# Side-chain swaps in a minibinder against Tepidibacter MltG

Target, the endolytic transglycosylase MltG from Tepidibacter (possibly a single domain): MNINTTIEDTKTPSEDNSKIAMQDVVYFQVKSGQSGAQVASNLEDLGLIESSQDFLAKLKELNLENSIKANTYKLKTELSIDEIISILTK

Starting design, a 69-residue minibinder: EEIEIEIEEDGRRIIFRVPRRRRERRRGKYYYYFRVRLEDGEELIFIVIIADDGSINIIRRNRRVRRRQ

Modelled complex:
Amino acid sequence: MNINTTIEDTKTPSEDNSKIAMQDVVYFQVKSGQSGAQVASNLEDLGLIESSQDFLAKLKELNLENSIKANTYKLKTELSIDEIISILTK
Amino acid sequence: EEIEIEIEEDGRRIIFRVPRRRRERRRGKYYYYFRVRLEDGEELIFIVIIADDGSINIIRRNRRVRRRQ
Repeated sequence: MNINTTIEDTKTPSEDNSKIAMQDVVYFQVKSGQSGAQVASNLEDLGLIESSQDFLAKLKELNLENSIKANTYKLKTELSIDEIISILTK
Repeated sequence: EEIEIEIEEDGRRIIFRVPRRRRERRRGKYYYYFRVRLEDGEELIFIVIIADDGSINIIRRNRRVRRRQ
């Protein structure tokens, strides 16, 4: 079954109380050539992690900074940093 | 013109049509909001976010709480 969507209005969303607490899935795209720092920043902006610095530090600790594979990932909320790293580097 | 983005959600194909003309930009990213009404009357909100590096990220927000009675 196909569902076509319609773009809602163009108003900028306010900083309301529902921005991260209401999400349960993020379709997260990693493009070829993205740095670990860019991936970490995108994860933080989406609310999947609390700190891009902690994520990047963990990547460096594990020597996985260059092992992130380009793909589109379906990420559940409340995954730990370790779980997200495992998904992105498989 | 529009860019089509397709995802698969619980066996359903959902196609987002994102205009090439960027009308809203915040913190270096472009945000597009879509509402999808399911057959049972549930409404989902999808936020399509296009970053400066061209990556596309889609947040699904569940709005079940507002239909609770």

The site is mostly β-strand. The target's N-terminal stretch, Met1 to Glu8, lies against binder strands 2 and 4, while its Met22 to Gln29 segment pairs with binder strand 6, near the helical target residues Asp45 and Leu46. Every structure and binding effect here is computed rather than measured.

Each candidate is built on the current lead, initially the starting design, and compared with it. Swaps always refer to the binder.

## p.Glu8Ile and p.Ile58Arg

This candidate ranks lower. In the lead, binder Glu8 on strand 1 only grazes target Tyr27, while Ile58 on strand 6 hydrogen-bonds to its backbone and rests against it. The variant has no reliable placement. Losing a β-branched side chain may weaken the pairing, but either swap could be responsible.

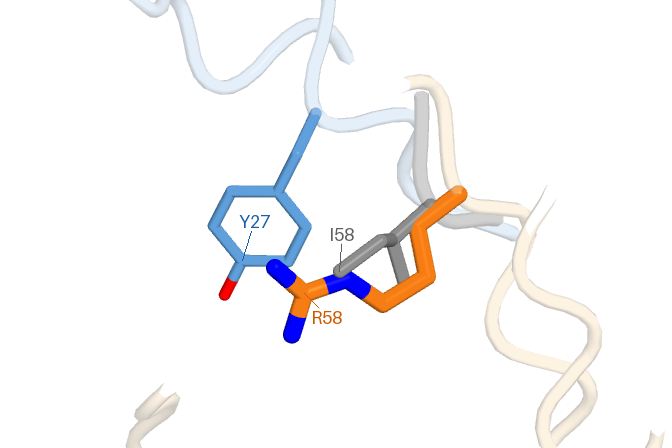
Binder p.Ile58Arg beside target Tyr27, with the old side chain gray, the new one orange and target residues blue. Only one of the repeated predictions is pictured each time, with dashes for its possible hydrogen bonds; some don't hold up in repeat predictions, and the text doesn't count them.

## p.Phe34Gln and p.Asp53Asn

The pair is predicted to destabilize the complex. Binder Phe34 on strand 4 covers target Thr5, Thr6 and Ile7, and loop residue Asp53 hydrogen-bonds to target Gln34. With both replaced, the binding geometry becomes uncertain. Glutamine plausibly makes a poorer hydrophobic cover, though the lost charge at 53 may also matter.

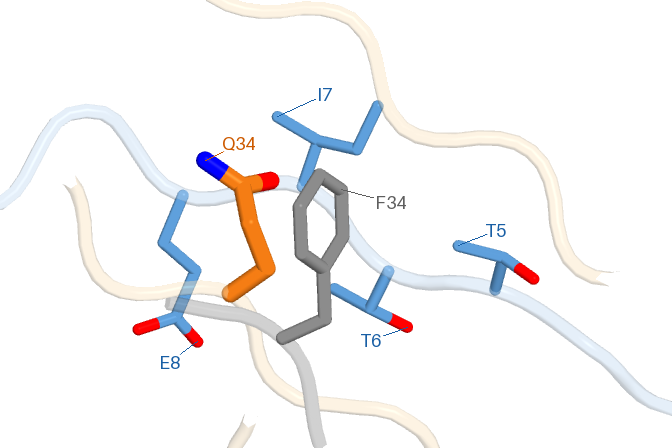
Binder p.Phe34Gln with target Thr5, Thr6, Ile7 and Glu8.

## p.Arg13Val and p.Arg60Tyr

Together these swaps underperform in silico. Binder Arg13 on strand 2 pairs through its backbone with target Met1 and Ile3. Arg60 on strand 6 pairs with and leans on target Val25, and forms a salt bridge with target Asp24. Tyrosine cannot supply that charge, a possible cause, but no dependable model of the complex emerges to check it.

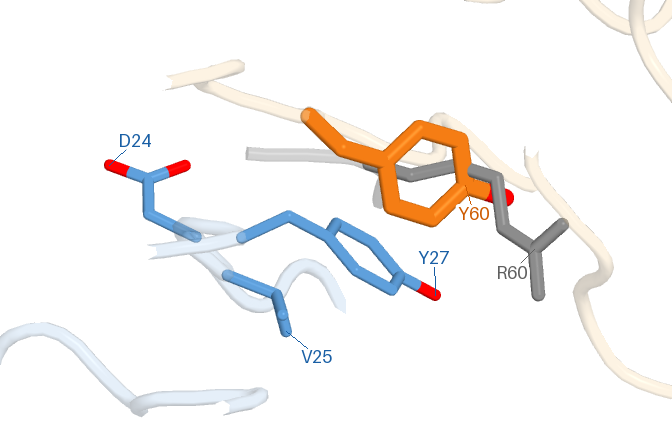
Binder p.Arg60Tyr with target Asp24, Val25 and Tyr27.

## p.Ile58Leu

With leucine at 58, the candidate ranks lower. The lead's backbone pairing and packing with target Tyr27 give way to an uncertain arrangement. Leucine matches isoleucine in size and hydrophobicity but, like arginine, lacks β-branching. This suggests that the position depends on isoleucine's shape or strand preference.

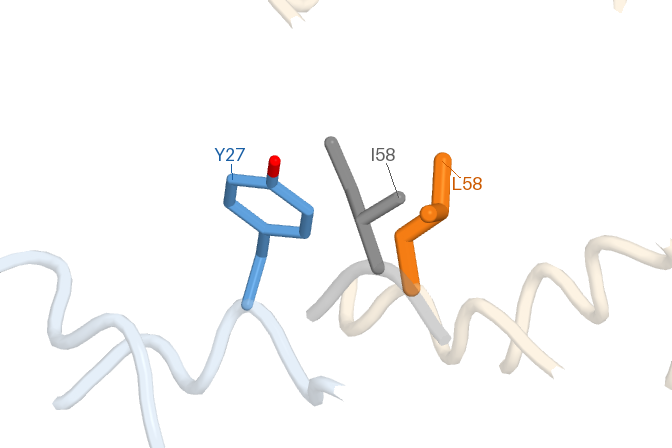
Binder p.Ile58Leu beside target Tyr27.

## p.Glu24Gln

The ranking is essentially unchanged. Binder Glu24 on strand 3 touches and hydrogen-bonds to target Thr12, whereas glutamine finds no lasting partner. Hydrogen bonds to target Asn42 and Gln34 also disappear elsewhere, so these polar contacts appear dispensable. The lead stays.

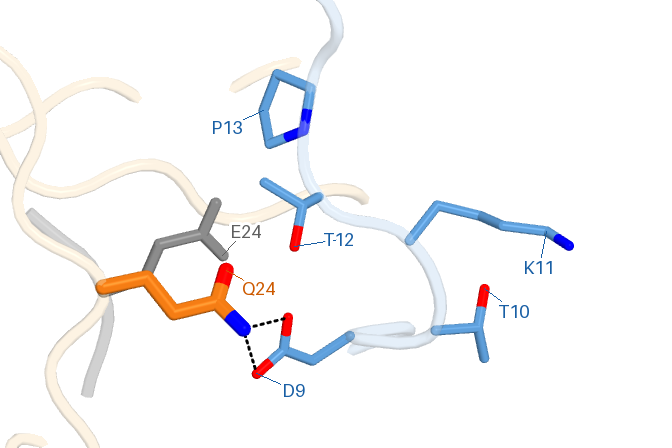
Binder p.Glu24Gln near target Asp9 through Pro13.

## p.Phe16Asp and p.Tyr33Phe

This combination is predicted to destabilize the complex. Binder Phe16 on strand 2 sits against target Thr5, while Tyr33 on strand 4 pairs with the backbone of target Glu8 and touches Pro13. The variant cannot be placed with confidence. Trading a packed ring for a charge looks more disruptive than removing a hydroxyl, but neither is tested alone.

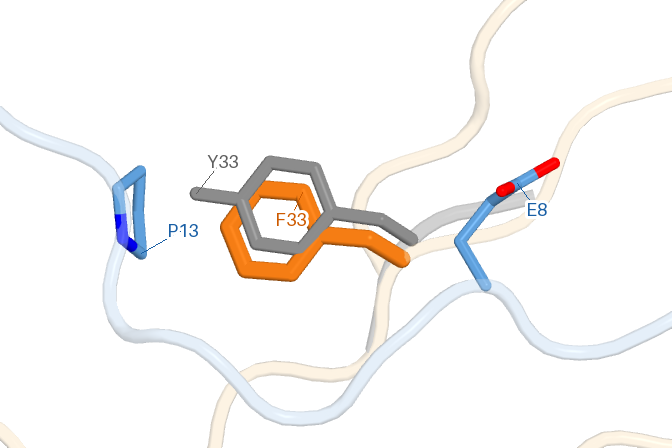
Binder p.Tyr33Phe, superimposed on the earlier design's pose, with target Glu8 and Pro13.

## p.Tyr33Trp

Tryptophan performs on a par with the lead and is not kept. It retains the backbone bond to target Glu8 but loses the contact with Pro13, and binder Ile59 leaves target Leu46. The backbone may matter more at 33 than the particular ring.

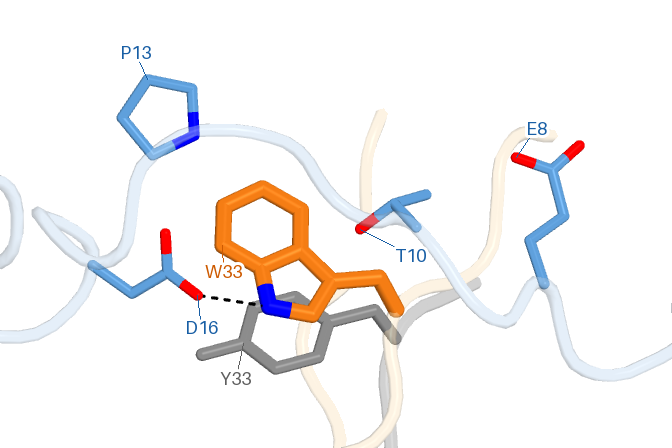
Binder p.Tyr33Trp with target Glu8, Thr10, Pro13 and Asp16.

## p.Tyr30Leu and p.Arg35Pro

These strand 4 swaps leave the ranking about level, so the lead stands. Position 30 has no persistent target contact either way. Proline gives up the packing and salt bridge between binder Arg35 and target Glu8, and the binder shifts. Strand 2 loses backbone bonds to target Met1 and Ile3, while strand 6 gains contacts with target Gln23 and Asp24, which may compensate.

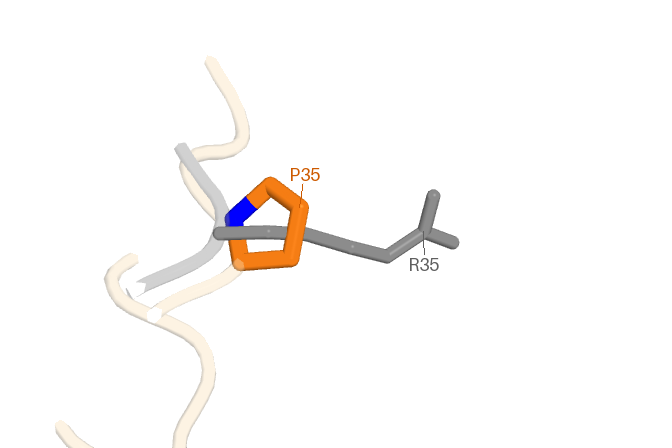
Binder p.Arg35Pro, with the old binder superimposed on the new pose and no target residue near enough to draw.

## p.Arg35Asn and p.Ser55Glu

The candidate underperforms in silico. Binder Arg35 can no longer bridge to target Glu8, and Ser55, which touches target Lys31 from strand 6, becomes longer and charged. No trustworthy docking results. The previous candidate tolerates losing the bridge, so suspicion falls on Glu55, although the swaps are not separated.

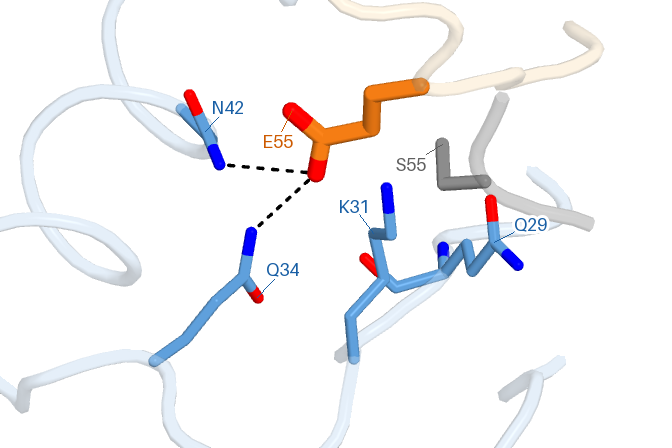
Binder p.Ser55Glu with target Gln29, Lys31, Gln34 and Asn42.

## p.Ser55Thr

This swap is predicted to stabilize the complex considerably and gives the new lead. Where serine touches target Lys31, threonine hydrogen-bonds to target Gln34. Binder Asp53 trades its own bond with Gln34 for a backbone hydrogen bond with Lys31, while binder Lys29 loses its bond to target Asn42 and its packing on Asp45. Threonine keeps a small hydroxyl side chain and adds β-branching, which may steady this end of strand 6.

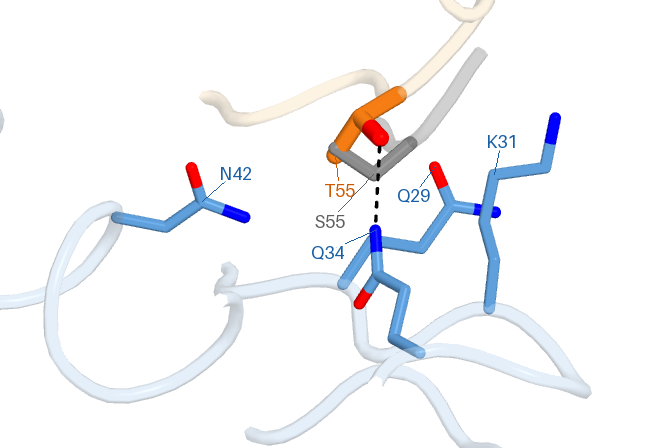
Binder p.Ser55Thr with target Gln29, Lys31, Gln34 and Asn42.

## p.Arg17Phe and p.Arg60Asn

Against the Thr55 lead, this pair ranks lower. On binder strand 2, Phe17 merely brushes target Ile7, where arginine has no regular contact, and Arg13 loses its backbone bond to target Ile3. Binder Asn60 still pairs with target Val25 but lacks arginine's packing there and its bond to the target's Gln23 backbone. Arginine's reach may matter, even with the like charge of target Lys74 nearby, though Phe17 could share the blame.

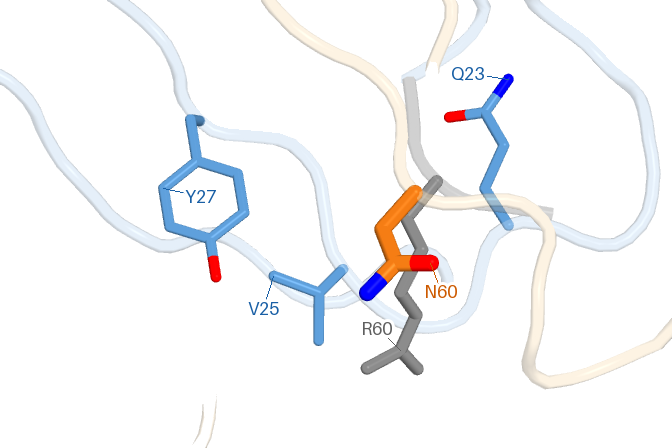
Binder p.Arg60Asn with target Gln23, Val25 and Tyr27.

## p.Ile56Phe and p.Asn62Leu

These strand 6 swaps underperform in silico. Binder Ile56 makes a backbone hydrogen bond with target Gln29; phenylalanine extends that bonding and also lies against target Gln29 and Thr72. Position 62 only skims the region around target Met22, before and after. The contacts do not explain the decline.

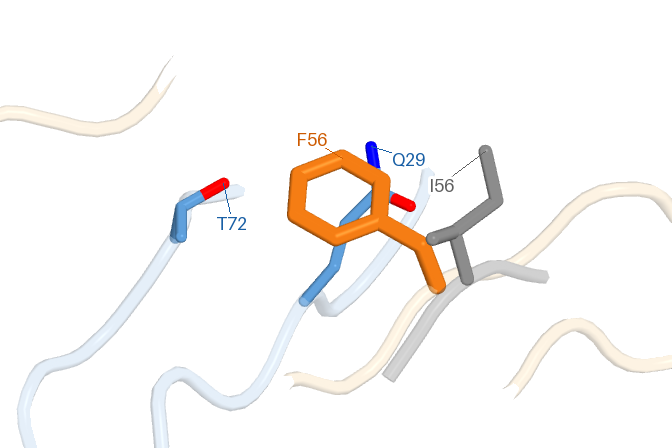
Binder p.Ile56Phe with target Gln29 and Thr72.

## p.Glu8Ser and p.Asn57Arg

The pair is predicted to destabilize the complex severely. In the current lead, binder Glu8 has a backbone hydrogen bond with target Tyr27. Asn57 on strand 6 nestles against target Phe28 and Leu46 and bonds to the Gln29 backbone. The variant's position is unresolved. Arginine may be too long for that niche, but Ser8 cannot be excluded.

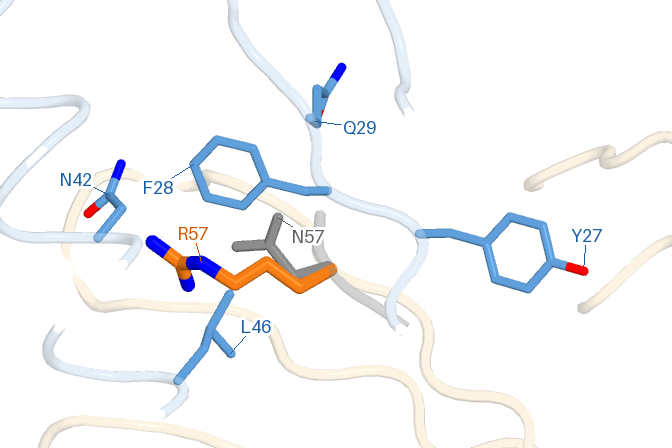
Binder p.Asn57Arg, superimposed on the earlier design's pose, with target Tyr27, Phe28, Gln29, Asn42 and Leu46.

## p.Asp10Glu and p.Asn62Pro

This candidate ties with the lead and is set aside. Binder loop residue 10 loses a glancing contact with target Lys74. Pro62 settles against target Met22 and Gln23, which asparagine only skims, and binder Arg60 gains a backbone bond and salt bridge with target Asp24. The added contacts bring no clear predicted benefit.

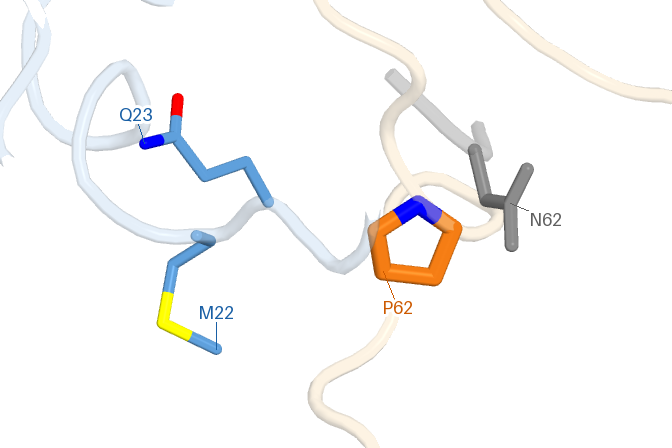
Binder p.Asn62Pro with target Met22 and Gln23.

## p.Arg23Gln

The swap makes little difference to the ranking and is dropped. Binder loop residue Arg23 forms a salt bridge with target Asp9, whereas glutamine stays clear of the target. Binder Arg12 also leaves target Ile3. The bridge probably contributes little, as is common for exposed charge pairs.

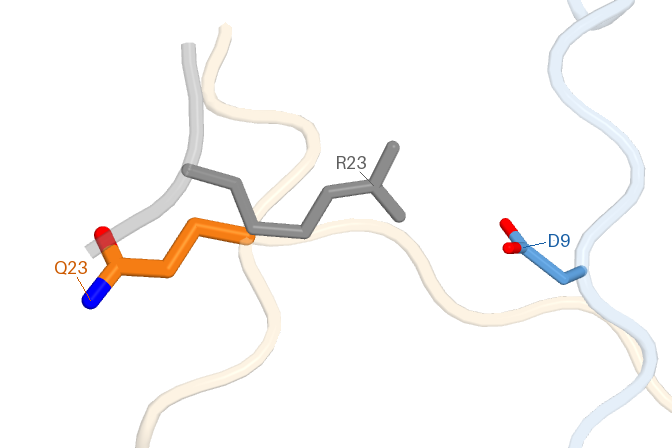
Binder p.Arg23Gln with target Asp9.

## p.Glu9Asp and p.Arg63Tyr

This candidate outperforms the lead by a wide margin in silico and replaces it. On strand 1, binder Asp9 keeps glutamate's hydrogen bond to target Tyr27 and now packs against it too. On strand 6, Tyr63 lies on target Lys19 and Ala21, where arginine has no stable contact. Binder Ile59 also gains target Gln23, and Arg60 pairs with and bridges to target Asp24. The ring plausibly anchors a longer strand pairing, but neither swap can be credited alone.

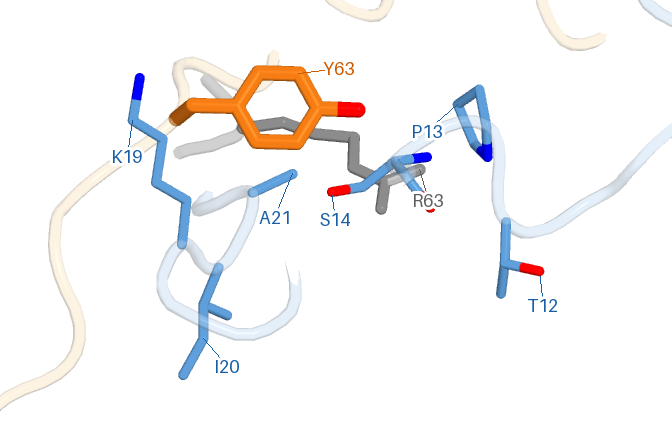
Binder p.Arg63Tyr with target Thr12 to Ser14 and Lys19 to Ala21.

## The resulting design

The best design carries p.Glu9Asp, p.Ser55Thr and p.Arg63Tyr. It ranks far above the start, and its interface is predicted with confidence.

Final sequence: EEIEIEIEDDGRRIIFRVPRRRRERRRGKYYYYFRVRLEDGEELIFIVIIADDGTINIIRRNYRVRRRQ

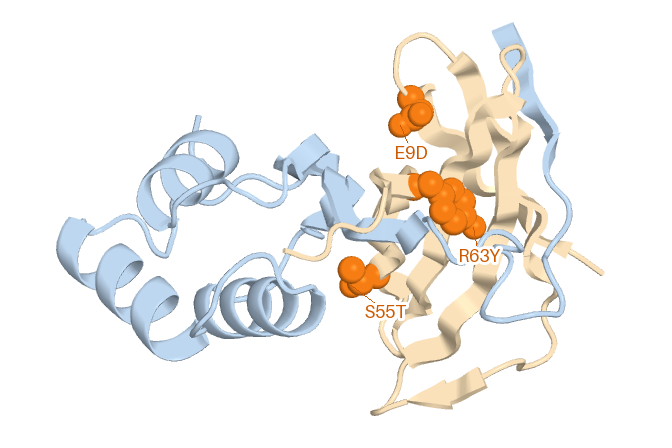
The whole final complex, with the target pale blue, the binder pale orange and side chains that differ from the start as orange spheres.

## What this target wants from a binder

The predictions favor extended backbone pairing: binder Arg13 and Ile15 along target Met1 to Thr5, and strand 6 along target Ile20 to Gln29. Single swaps support β-branched side chains on strand 6, namely threonine at 55 to reach target Gln34 and isoleucine at 58 against target Tyr27.

Paired swaps suggest, less firmly, a compact polar residue at 57 beside target Phe28 and Leu46, arginine at 60 near Asp24, tyrosine at 63 over Lys19 and Ala21, and a short acid at 9 by Tyr27. They also point to keeping binder Phe16 and Phe34 over the target's Thr5 to Ile7 stretch.

The models argue against leucine at 58 and, tentatively, against long charged side chains at 55, 57 or 58 and polar replacements for those phenylalanines. Binder positions 23 and 24 tolerate losing their charge, and extra contacts alone do not ensure stronger predicted binding.